# Editing an antibody Fv against an archaeal DUF1805 domain-containing protein

Target sequence: MKTQTISLEKGKVTGYCIDLGKAPLLIIQAKKGYVMCGYLNMNAANKIGDIAGKVTGVKTFDEMLNAGVVEVSENAKLTGLTQGMNVKDFLNVLL

Starting Fv, numbered sequentially along each chain: VH: QVQLVQSGAEVKKPGASVKVSCKASGYPFTVGDMNWVRQAPRQGLEWMGMIDLSDGTTRYAQKFKDRVTMTRDTSTSTVYMELSSLRSEDTAVYYCARPFLDTKTGLLTYYWGQGTLVTVSS VL: DIVMTQTPLSLSVTPGQPASISCRSSESVLLSGFFNLLYWYLHKPGQPPQLLIYLGSNRASGVPDRFSGSGSGTDFTLKISRVEAEDVGVYYCMQNLKARMTFGGGTKVEIK

Co-folded model of the target and the binder:
Amino acid sequence: MKTQTISLEKGKVTGYCIDLGKAPLLIIQAKKGYVMCGYLNMNAANKIGDIAGKVTGVKTFDEMLNAGVVEVSENAKLTGLTQGMNVKDFLNVLL
Amino acid sequence: QVQLVQSGAEVKKPGASVKVSCKASGYPFTVGDMNWVRQAPRQGLEWMGMIDLSDGTTRYAQKFKDRVTMTRDTSTSTVYMELSSLRSEDTAVYYCARPFLDTKTGLLTYYWGQGTLVTVSS
Amino acid sequence: DIVMTQTPLSLSVTPGQPASISCRSSESVLLSGFFNLLYWYLHKPGQPPQLLIYLGSNRASGVPDRFSGSGSGTDFTLKISRVEAEDVGVYYCMQNLKARMTFGGGTKVEIK
Repeated sequence: MKTQTISLEKGKVTGYCIDLGKAPLLIIQAKKGYVMCGYLNMNAANKIGDIAGKVTGVKTFDEMLNAGVVEVSENAKLTGLTQGMNVKDFLNVLL
Repeated sequence: QVQLVQSGAEVKKPGASVKVSCKASGYPFTVGDMNWVRQAPRQGLEWMGMIDLSDGTTRYAQKFKDRVTMTRDTSTSTVYMELSSLRSEDTAVYYCARPFLDTKTGLLTYYWGQGTLVTVSS
Repeated sequence: DIVMTQTPLSLSVTPGQPASISCRSSESVLLSGFFNLLYWYLHKPGQPPQLLIYLGSNRASGVPDRFSGSGSGTDFTLKISRVEAEDVGVYYCMQNLKARMTFGGGTKVEIK
């Protein structure tokens, strides 16, 4: 498993990457929530009550950070987070 | 230039229905929620319900659930709120409102329509 | 539904003096241990409501720093450090836990 501290304009987040062979499992975690890749299930995040966003089609932390959020958890919506946000902006709310 | 533009004032008789429109522009329509809030004369703000703009799912305040219908038209970027079986107590200014996170500042902003006065009189 | 109780119902303030408005919710509005889903609005006649404070304590874009929000869970306060003539109107707290907004009854602020 690879981990990386990523500096955003207003704070730091932690990336986690597991190389699964065909595509990596990617998560970038902030204090209050996270962004996840297409391998992970939003329905599960909702059942647990997580504040989460999802992106697809990314293979690196840089690609993830520059992607648009395609899906958000129900609890993320309550904080003002929405689909279409850039991942950096999404993570800045969760610092 | 995020905007919410509502339809004009309406005068209705008791028992009729009213359908207020709210046209969104300046950002992607199919993300987030649209809320409806009203204020009757000399009353506070009262939430009526919301519609999820991505899938059309609705949630209504209990007081209105039997009389209110919220819909959206993605092709025109417009949300509708219809209130049926109107009573004089439904005389109010009706607002659509949408939260929006300002990506430049990282601060939450709410965009509100200009309000639609609905007058219910016999 | 979560009941929001505001005090006082009205407030008459000399210009330049502080004001304080209390909002209490019937149950905690703290989401996931981090986000107080509590908002403060100012509603002036002839205008749509203006968001002042979001998520308990964050000032909305363009809101002067004389406005501050504090509190957590069920007990919240809006403070205006120096009331100005433009601050006249009715102040509302609102919560949106479980995507169901409820508003407090309002606090009318006037200049005396």

Every structure here is predicted, and every statement about binding is computed from those models rather than measured.

## CDR-L1 and the two CDR3 loops

Gain, loss or no change from VL L31T? A predicted loss against the starting design, which is the first reference. In CDR-L1, VL Leu31 rests against Asn75 and Leu78 on a target helix. With the shorter, more polar threonine, the complex cannot be modelled with confidence, so there are no new contacts to compare. The leucine's nonpolar reach may be what is missed, and it stays.

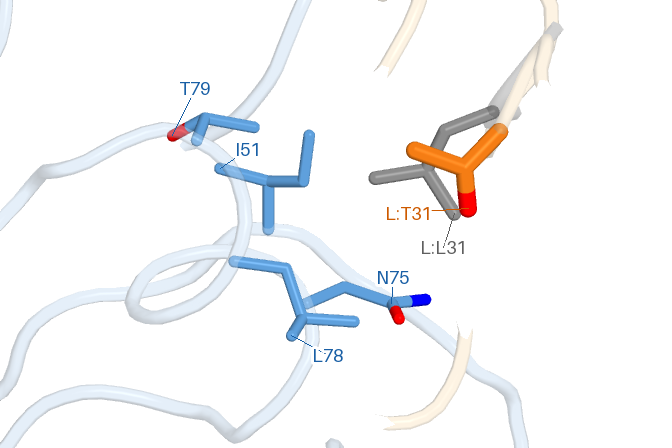
VL L31T, with the old side chain in gray, the new one in orange, and target Ile51, Asn75, Leu78 and Thr79 in blue. Here and below, any dashes link polar atoms that lie close in one sampled model; the text follows the consensus of the predictions, so the two can differ.

Does VL Y39L leave binding unchanged? Yes, the prediction is about the same. The hydroxyl of VL Tyr39, in CDR-L1, forms a hydrogen bond to the backbone of target Leu78. A leucine side chain cannot make that bond and finds no consistent partner on the target. The bond therefore seems to contribute little, but with nothing gained, the reference keeps tyrosine.

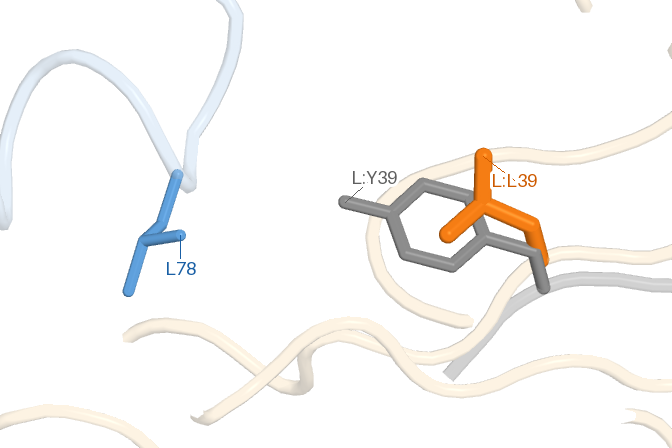
VL Y39L beside target Leu78.

Will VH G106L together with VL A99G let the binder engage the target more strongly? Yes, predicted binding is stronger. In CDR-H3, VH Gly106 has no regular contact with the target, whereas leucine lies against the helical target residues Asp89 and Val93. VL residue 99, in CDR-L3, only grazes target Leu78 as either alanine or glycine. Elsewhere, VH Leu101 picks up target Leu81, and VL Leu31 lets go of target Leu78.

The added nonpolar surface at VH 106 is a plausible cause, though neither edit is tested alone. Both are carried forward in the new reference.

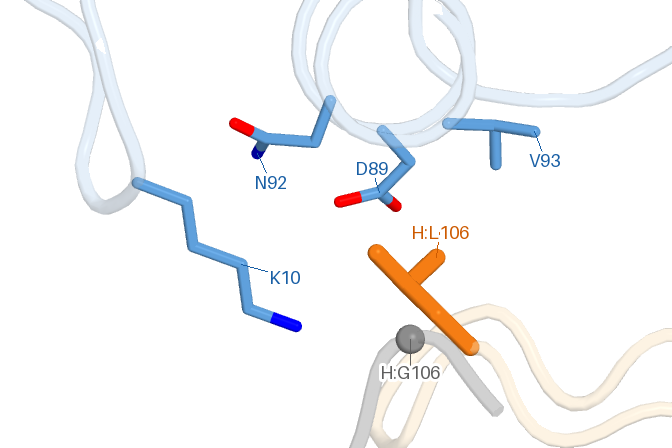
VH G106L with target Lys10, Asp89, Asn92 and Val93.

Is there a gain, a loss or no change when VL L31T is paired with VL F34Y? The models give a loss. VL Thr31 keeps the leucine's contact with target Asn75 and adds a hydrogen bond to it, while VL Tyr34 lies along target Lys31 and Lys32 just as phenylalanine does. Salt bridges appear from VH Asp33 to target Lys77 and from VH Arg59 to target Glu74. VH Asp52 is no longer close to the like charge of that glutamate, and VH Leu101 loses target Leu81.

These mostly attractive changes do not explain the result. The earlier loss with VL L31T alone makes threonine the likelier cause, without clearing the tyrosine. Neither edit is kept.

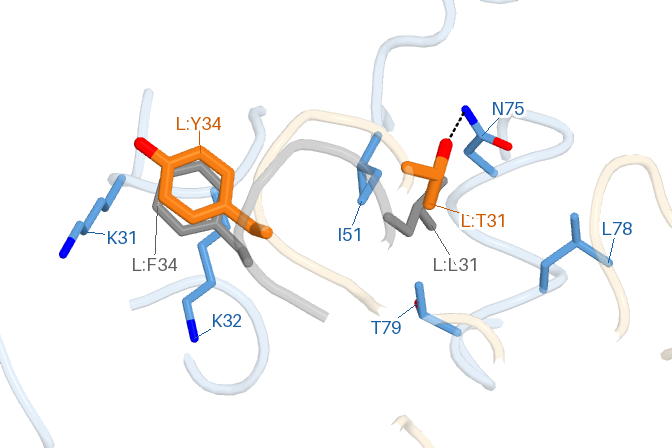
VL L31T and VL F34Y with target Lys31, Lys32, Ile51, Asn75, Leu78 and Thr79.

## The two CDR1 loops and CDR-H3

Is binding unchanged by VH V31T? Yes, it is expected to stay about level. In the reference, VH Val31 of CDR-H1 touches Thr82 and Gln83 on a target loop. Threonine holds only the glutamine, and VH Leu101 loses target Leu81. Threonine has nearly the shape of valine, with a hydroxyl replacing one methyl, which may be why it is tolerated. Valine stays.

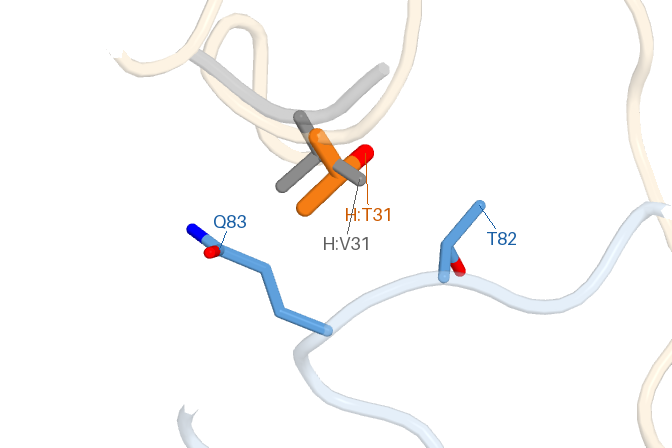
VH V31T next to target Thr82 and Gln83.

Will VH P28S and VH D33T give the binder a stronger hold on the target? No, the modelled hold is about as strong. Neither CDR-H1 position has a lasting target contact before or after, and the only contact lost is between VH Leu101 and target Leu81. Removing a rigid proline and a negative charge together appears to matter little here, and the reference stands.

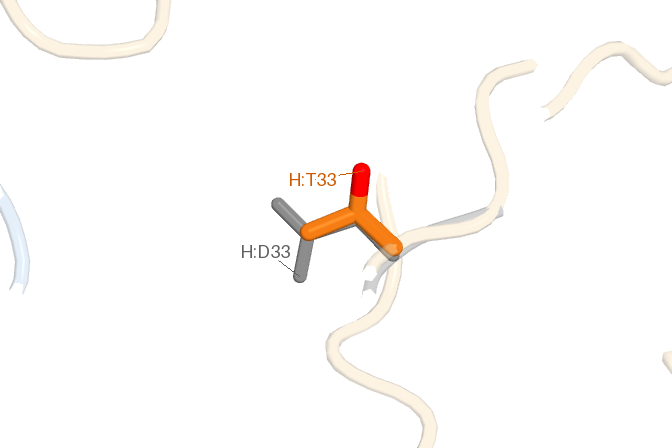
VH D33T, with no target residue near enough to be drawn.

Gain, loss or no change from VL L31R? A large predicted loss. VL Leu31 sits against target Asn75 in the reference, but the arginine variant yields no reliable placement on the target. Its contacts are therefore unknown. A long, charged side chain probably suits this site poorly, given the nonpolar target Ile51 and Leu78 nearby. The edit is dropped.

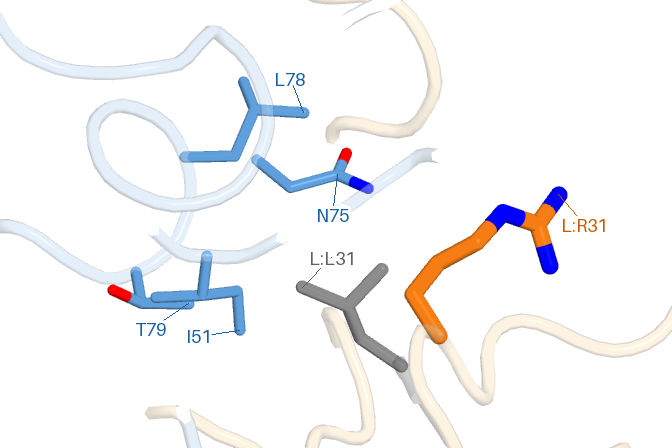
VL L31R with target Ile51, Asn75, Leu78 and Thr79.

Does VH T103S leave binding where it is? Yes, the computed result hardly moves. VH Thr103, in CDR-H3, brushes target Met85 and Asp89, while serine brushes only the aspartate. VH Leu101 also loses target Leu81. Serine keeps the hydroxyl and gives up a methyl group that seems to do little in this setting. The reference retains threonine.

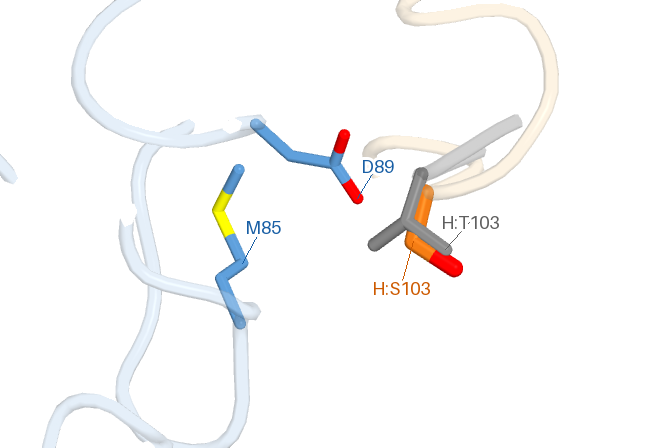
VH T103S near target Met85 and Asp89.

Will VH Y27T let the binder engage more strongly? No, about as strongly, according to the prediction. VH Tyr27 of CDR-H1 makes only glancing contact with target Thr82, and the smaller threonine has no dependable contact. The aromatic ring apparently adds little to the interface, and the reference is unchanged.

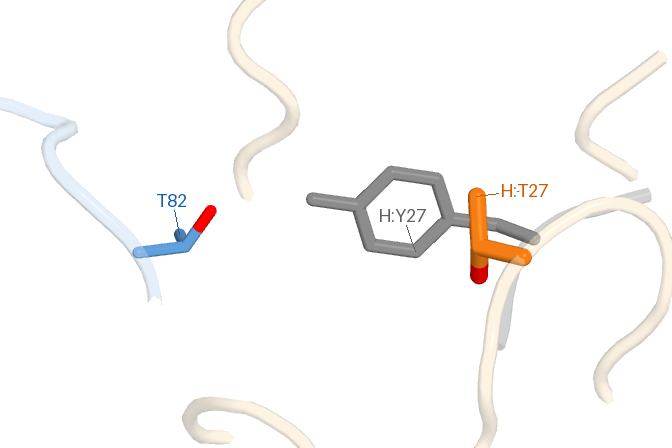
VH Y27T with target Thr82.

Does VL S32W bring a gain, a loss or no change? A loss in predicted binding. VL Ser32, in CDR-L1, lightly touches target Gly49, Ile51 and Asn75. Tryptophan spreads over target Lys32, Gly33, Asp50 and Ile51 and forms a hydrogen bond to the backbone of target Gly49. Meanwhile, VH Leu101 loses target Leu81 and VH Leu106 loses target Val93.

One reading is that making room for the bulky ring disturbs the fit elsewhere, so more contact at one residue need not make a better interface. The edit is not kept.

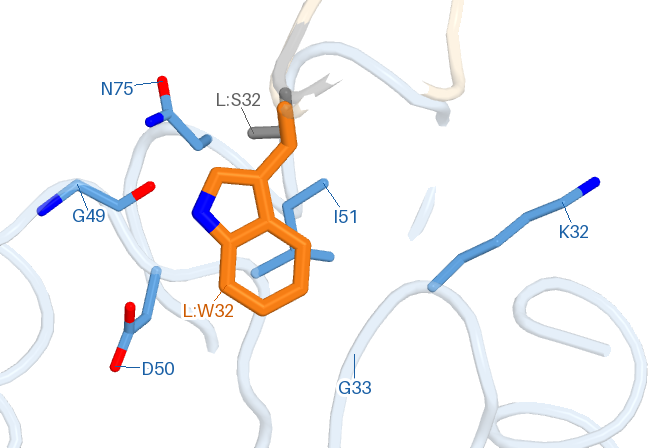
VL S32W among target Lys32, Gly33, Gly49, Asp50, Ile51 and Asn75.

## The VH side of the interface

Does VH L107E leave binding unchanged? No, predicted binding goes up sharply. Neither leucine nor glutamate at this CDR-H3 position makes a persistent target contact, but the neighbouring contacts shift. VH Lys104 gains a backbone hydrogen bond with target Lys10, and VH Leu108 settles against target Thr79 and Gly80. In exchange, VH Leu101 loses target Leu81, VH Leu106 loses target Val93, and VL Tyr39 loses its bond to the backbone of target Leu78.

The effect looks indirect. Glutamate is more at home in water than leucine and may favor a loop shape that presents its neighbours better. This variant becomes the reference.

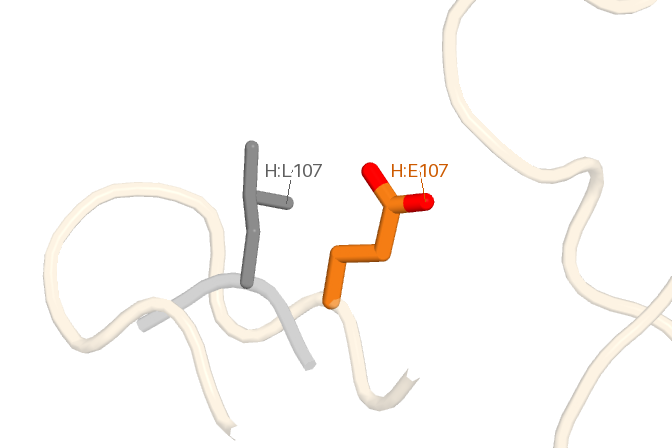
VH L107E, with no target residue close enough to show.

Will VH S54R make the binder engage the target more strongly? No, it is predicted to engage about as strongly. In CDR-H2, VH Ser54 just reaches target Gln83, and the longer arginine lies against it more fully. The new charge forms no salt bridge, and the extra contact may only offset the cost of restraining a flexible side chain. Serine stays.

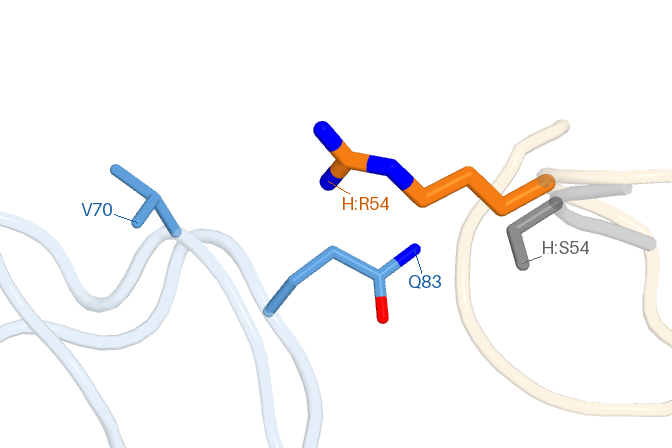
VH S54R with target Val70 and Gln83.

Gain, loss or no change from VH V31L plus VH L108N? A computed loss. VH residue 31 contacts target Thr82 as either valine or leucine. In CDR-H3, VH Leu108 covers target Thr79 and Gly80, and asparagine trades that packing for a hydrogen bond to the backbone of target Thr79.

An amide must shed water to make such a bond, so the trade may be a poor one. Because the edits come together, the loss cannot be assigned to either alone. Neither is carried forward.

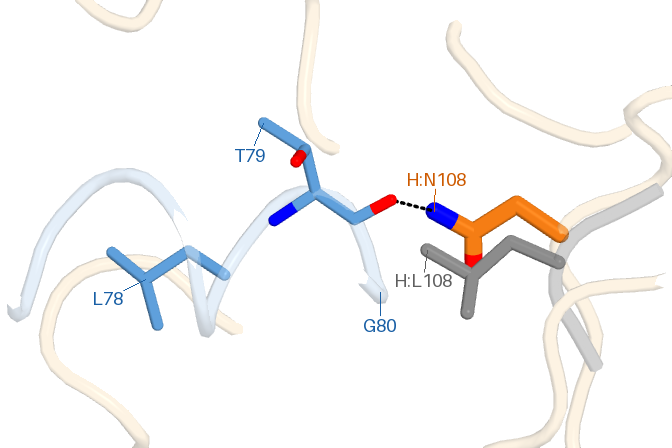
VH L108N beside target Leu78, Thr79 and Gly80.

Is binding the same after VH L101I? No, it falls steeply in the prediction. VH Leu101, in CDR-H3, rests on target Gly80 and Met85, while isoleucine keeps only the glycine. The losses extend along the loop: VH Thr103 leaves target Asp89, VH Lys104 loses its backbone bond with target Lys10, and VH Leu108 leaves target Thr79. Only VH Leu106 gains a contact, with target Asp89.

Isoleucine is the same size as leucine but branches closer to the backbone, which probably shortens its reach and unsettles the loop. The reference keeps leucine.

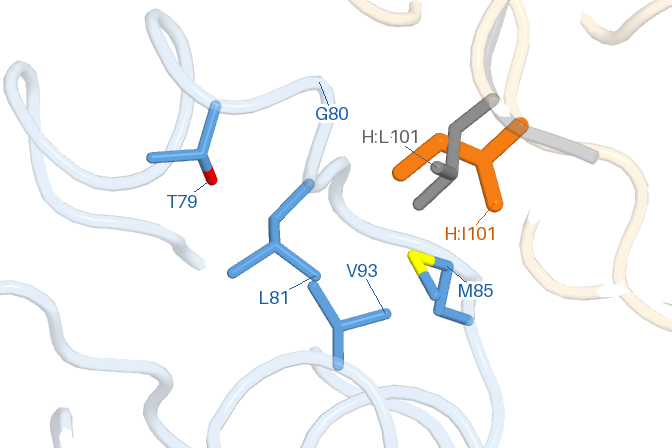
VH L101I with target Thr79, Gly80, Leu81, Met85 and Val93.

## The VL side of the interface

Will VL L97F strengthen the binder's hold on the target? No, the expected strength is much the same. VL Leu97, in CDR-L3, only skims target Leu78, and phenylalanine makes no stable contact. The position appears too peripheral for a larger nonpolar side chain to help, and the edit is left out.

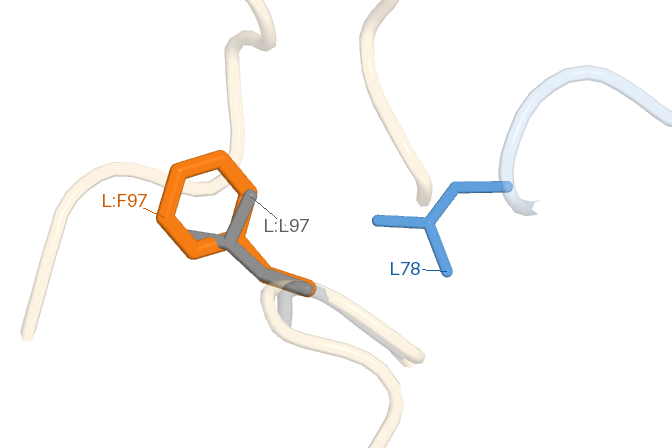
VL L97F near target Leu78.

Gain, loss or no change from VL S32N? A predicted gain. Where VL Ser32 only grazes target Gly49, Ile51 and Asn75, asparagine forms a hydrogen bond to the backbone of target Gly49 and sits against Ile51 on a target strand.

Tryptophan makes both of those contacts too, yet fares worse than its own, earlier reference. The advantage of asparagine may lie in reaching these partners with little added bulk. This variant becomes the reference.

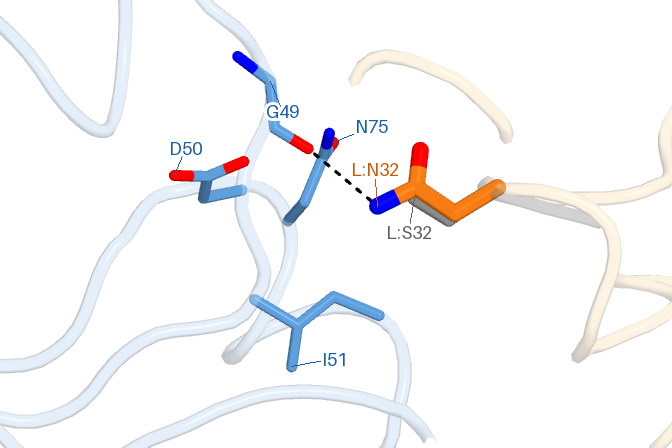
VL S32N with target Gly49, Asp50, Ile51 and Asn75.

Does VL L31I leave binding unchanged? No, modelled binding goes down. In this reference VL Leu31 spans target Ile51 and Asn75, whereas isoleucine holds only the asparagine. Taken with the threonine and arginine variants, this suggests that the site depends on leucine's shape as well as its nonpolar character. Leucine stays.

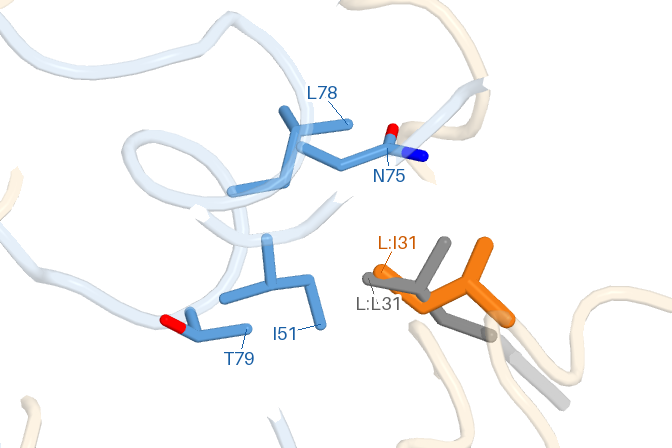
VL L31I with target Ile51, Asn75, Leu78 and Thr79.

Will VL N96W let the binder engage the target more strongly? No, it is predicted to engage far less strongly. VL Asn96, in CDR-L3, has only marginal contact with target Leu78. Tryptophan presses against that leucine and forms a hydrogen bond to its backbone, while VH Leu108 loses target Gly80. The large ring may crowd the neighbouring CDR-H3, although the contacts alone do not account for so large a drop. The edit is not kept.

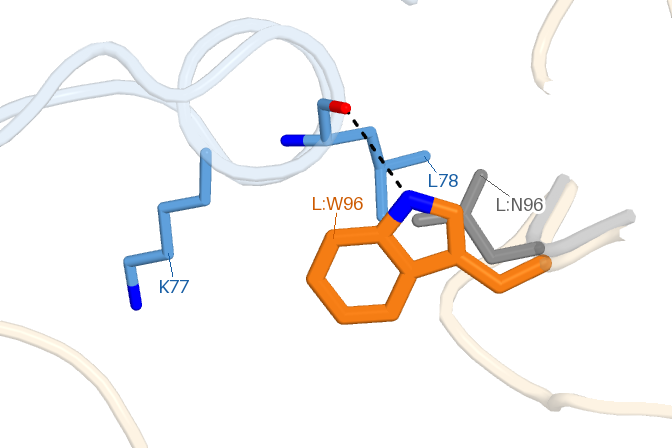
VL N96W beside target Lys77 and Leu78.

## The whole interface

The best design in the series carries VH G106L, VH L107E, VL S32N and VL A99G. Its predicted binding is far better than that of the start, and its interface is modelled with confidence.

Its sequence: VH: QVQLVQSGAEVKKPGASVKVSCKASGYPFTVGDMNWVRQAPRQGLEWMGMIDLSDGTTRYAQKFKDRVTMTRDTSTSTVYMELSSLRSEDTAVYYCARPFLDTKTLELTYYWGQGTLVTVSS VL: DIVMTQTPLSLSVTPGQPASISCRSSESVLLNGFFNLLYWYLHKPGQPPQLLIYLGSNRASGVPDRFSGSGSGTDFTLKISRVEAEDVGVYYCMQNLKGRMTFGGGTKVEIK

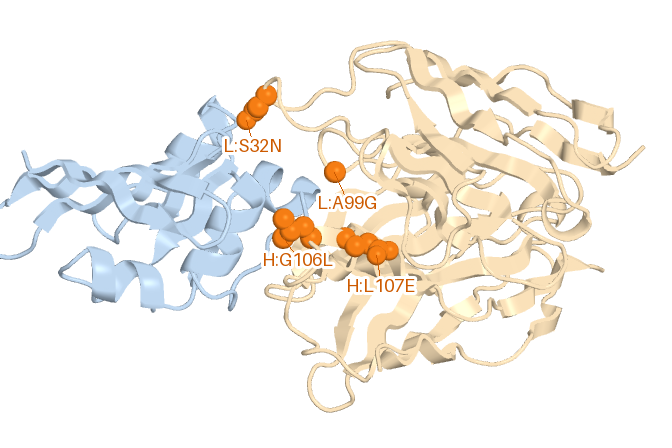
The whole final complex, with the target in pale blue, the binder in pale orange, and the side chains that differ from the start as orange spheres.

On the VL side, the predictions favor a largely nonpolar CDR-L1. VL 31 is best as leucine, against target Ile51 and Asn75, and VL 32 as a compact hydrogen-bond donor, asparagine, that reaches the backbone of target Gly49. VL Phe34 lies on target Lys31 and Lys32, VL Phe35 on target Lys32, Ile51, Thr79 and Leu94, and VL Leu37 on target Leu78, though no variant isolates their contributions.

On the VH side, they favor leucine at VH 101, against target Gly80 and Met85, and probably a nonpolar side chain at VH 108, over target Thr79 and Gly80. Glutamate is much preferred to leucine at VH 107, apparently for its effect on the loop, where VH Lys104 bonds to target Lys10 and VH Thr103 meets target Asp89. VH Leu106 and VL Gly99 are supported only as a pair, and neither is among the main final contacts. In CDR-H2, VH Asp52 and Arg59 form salt bridges with target Lys77 and Glu74 respectively, but neither position is varied.

The predictions argue against threonine, isoleucine or arginine at VL 31, isoleucine at VH 101, and tryptophan at VL 32 or VL 96. The edits at lightly engaged positions such as VH 27, VH 54 and VL 97 make little difference. Overall, the models favor closely fitted leucines, with hydrogen bonds added only where the surrounding packing is preserved.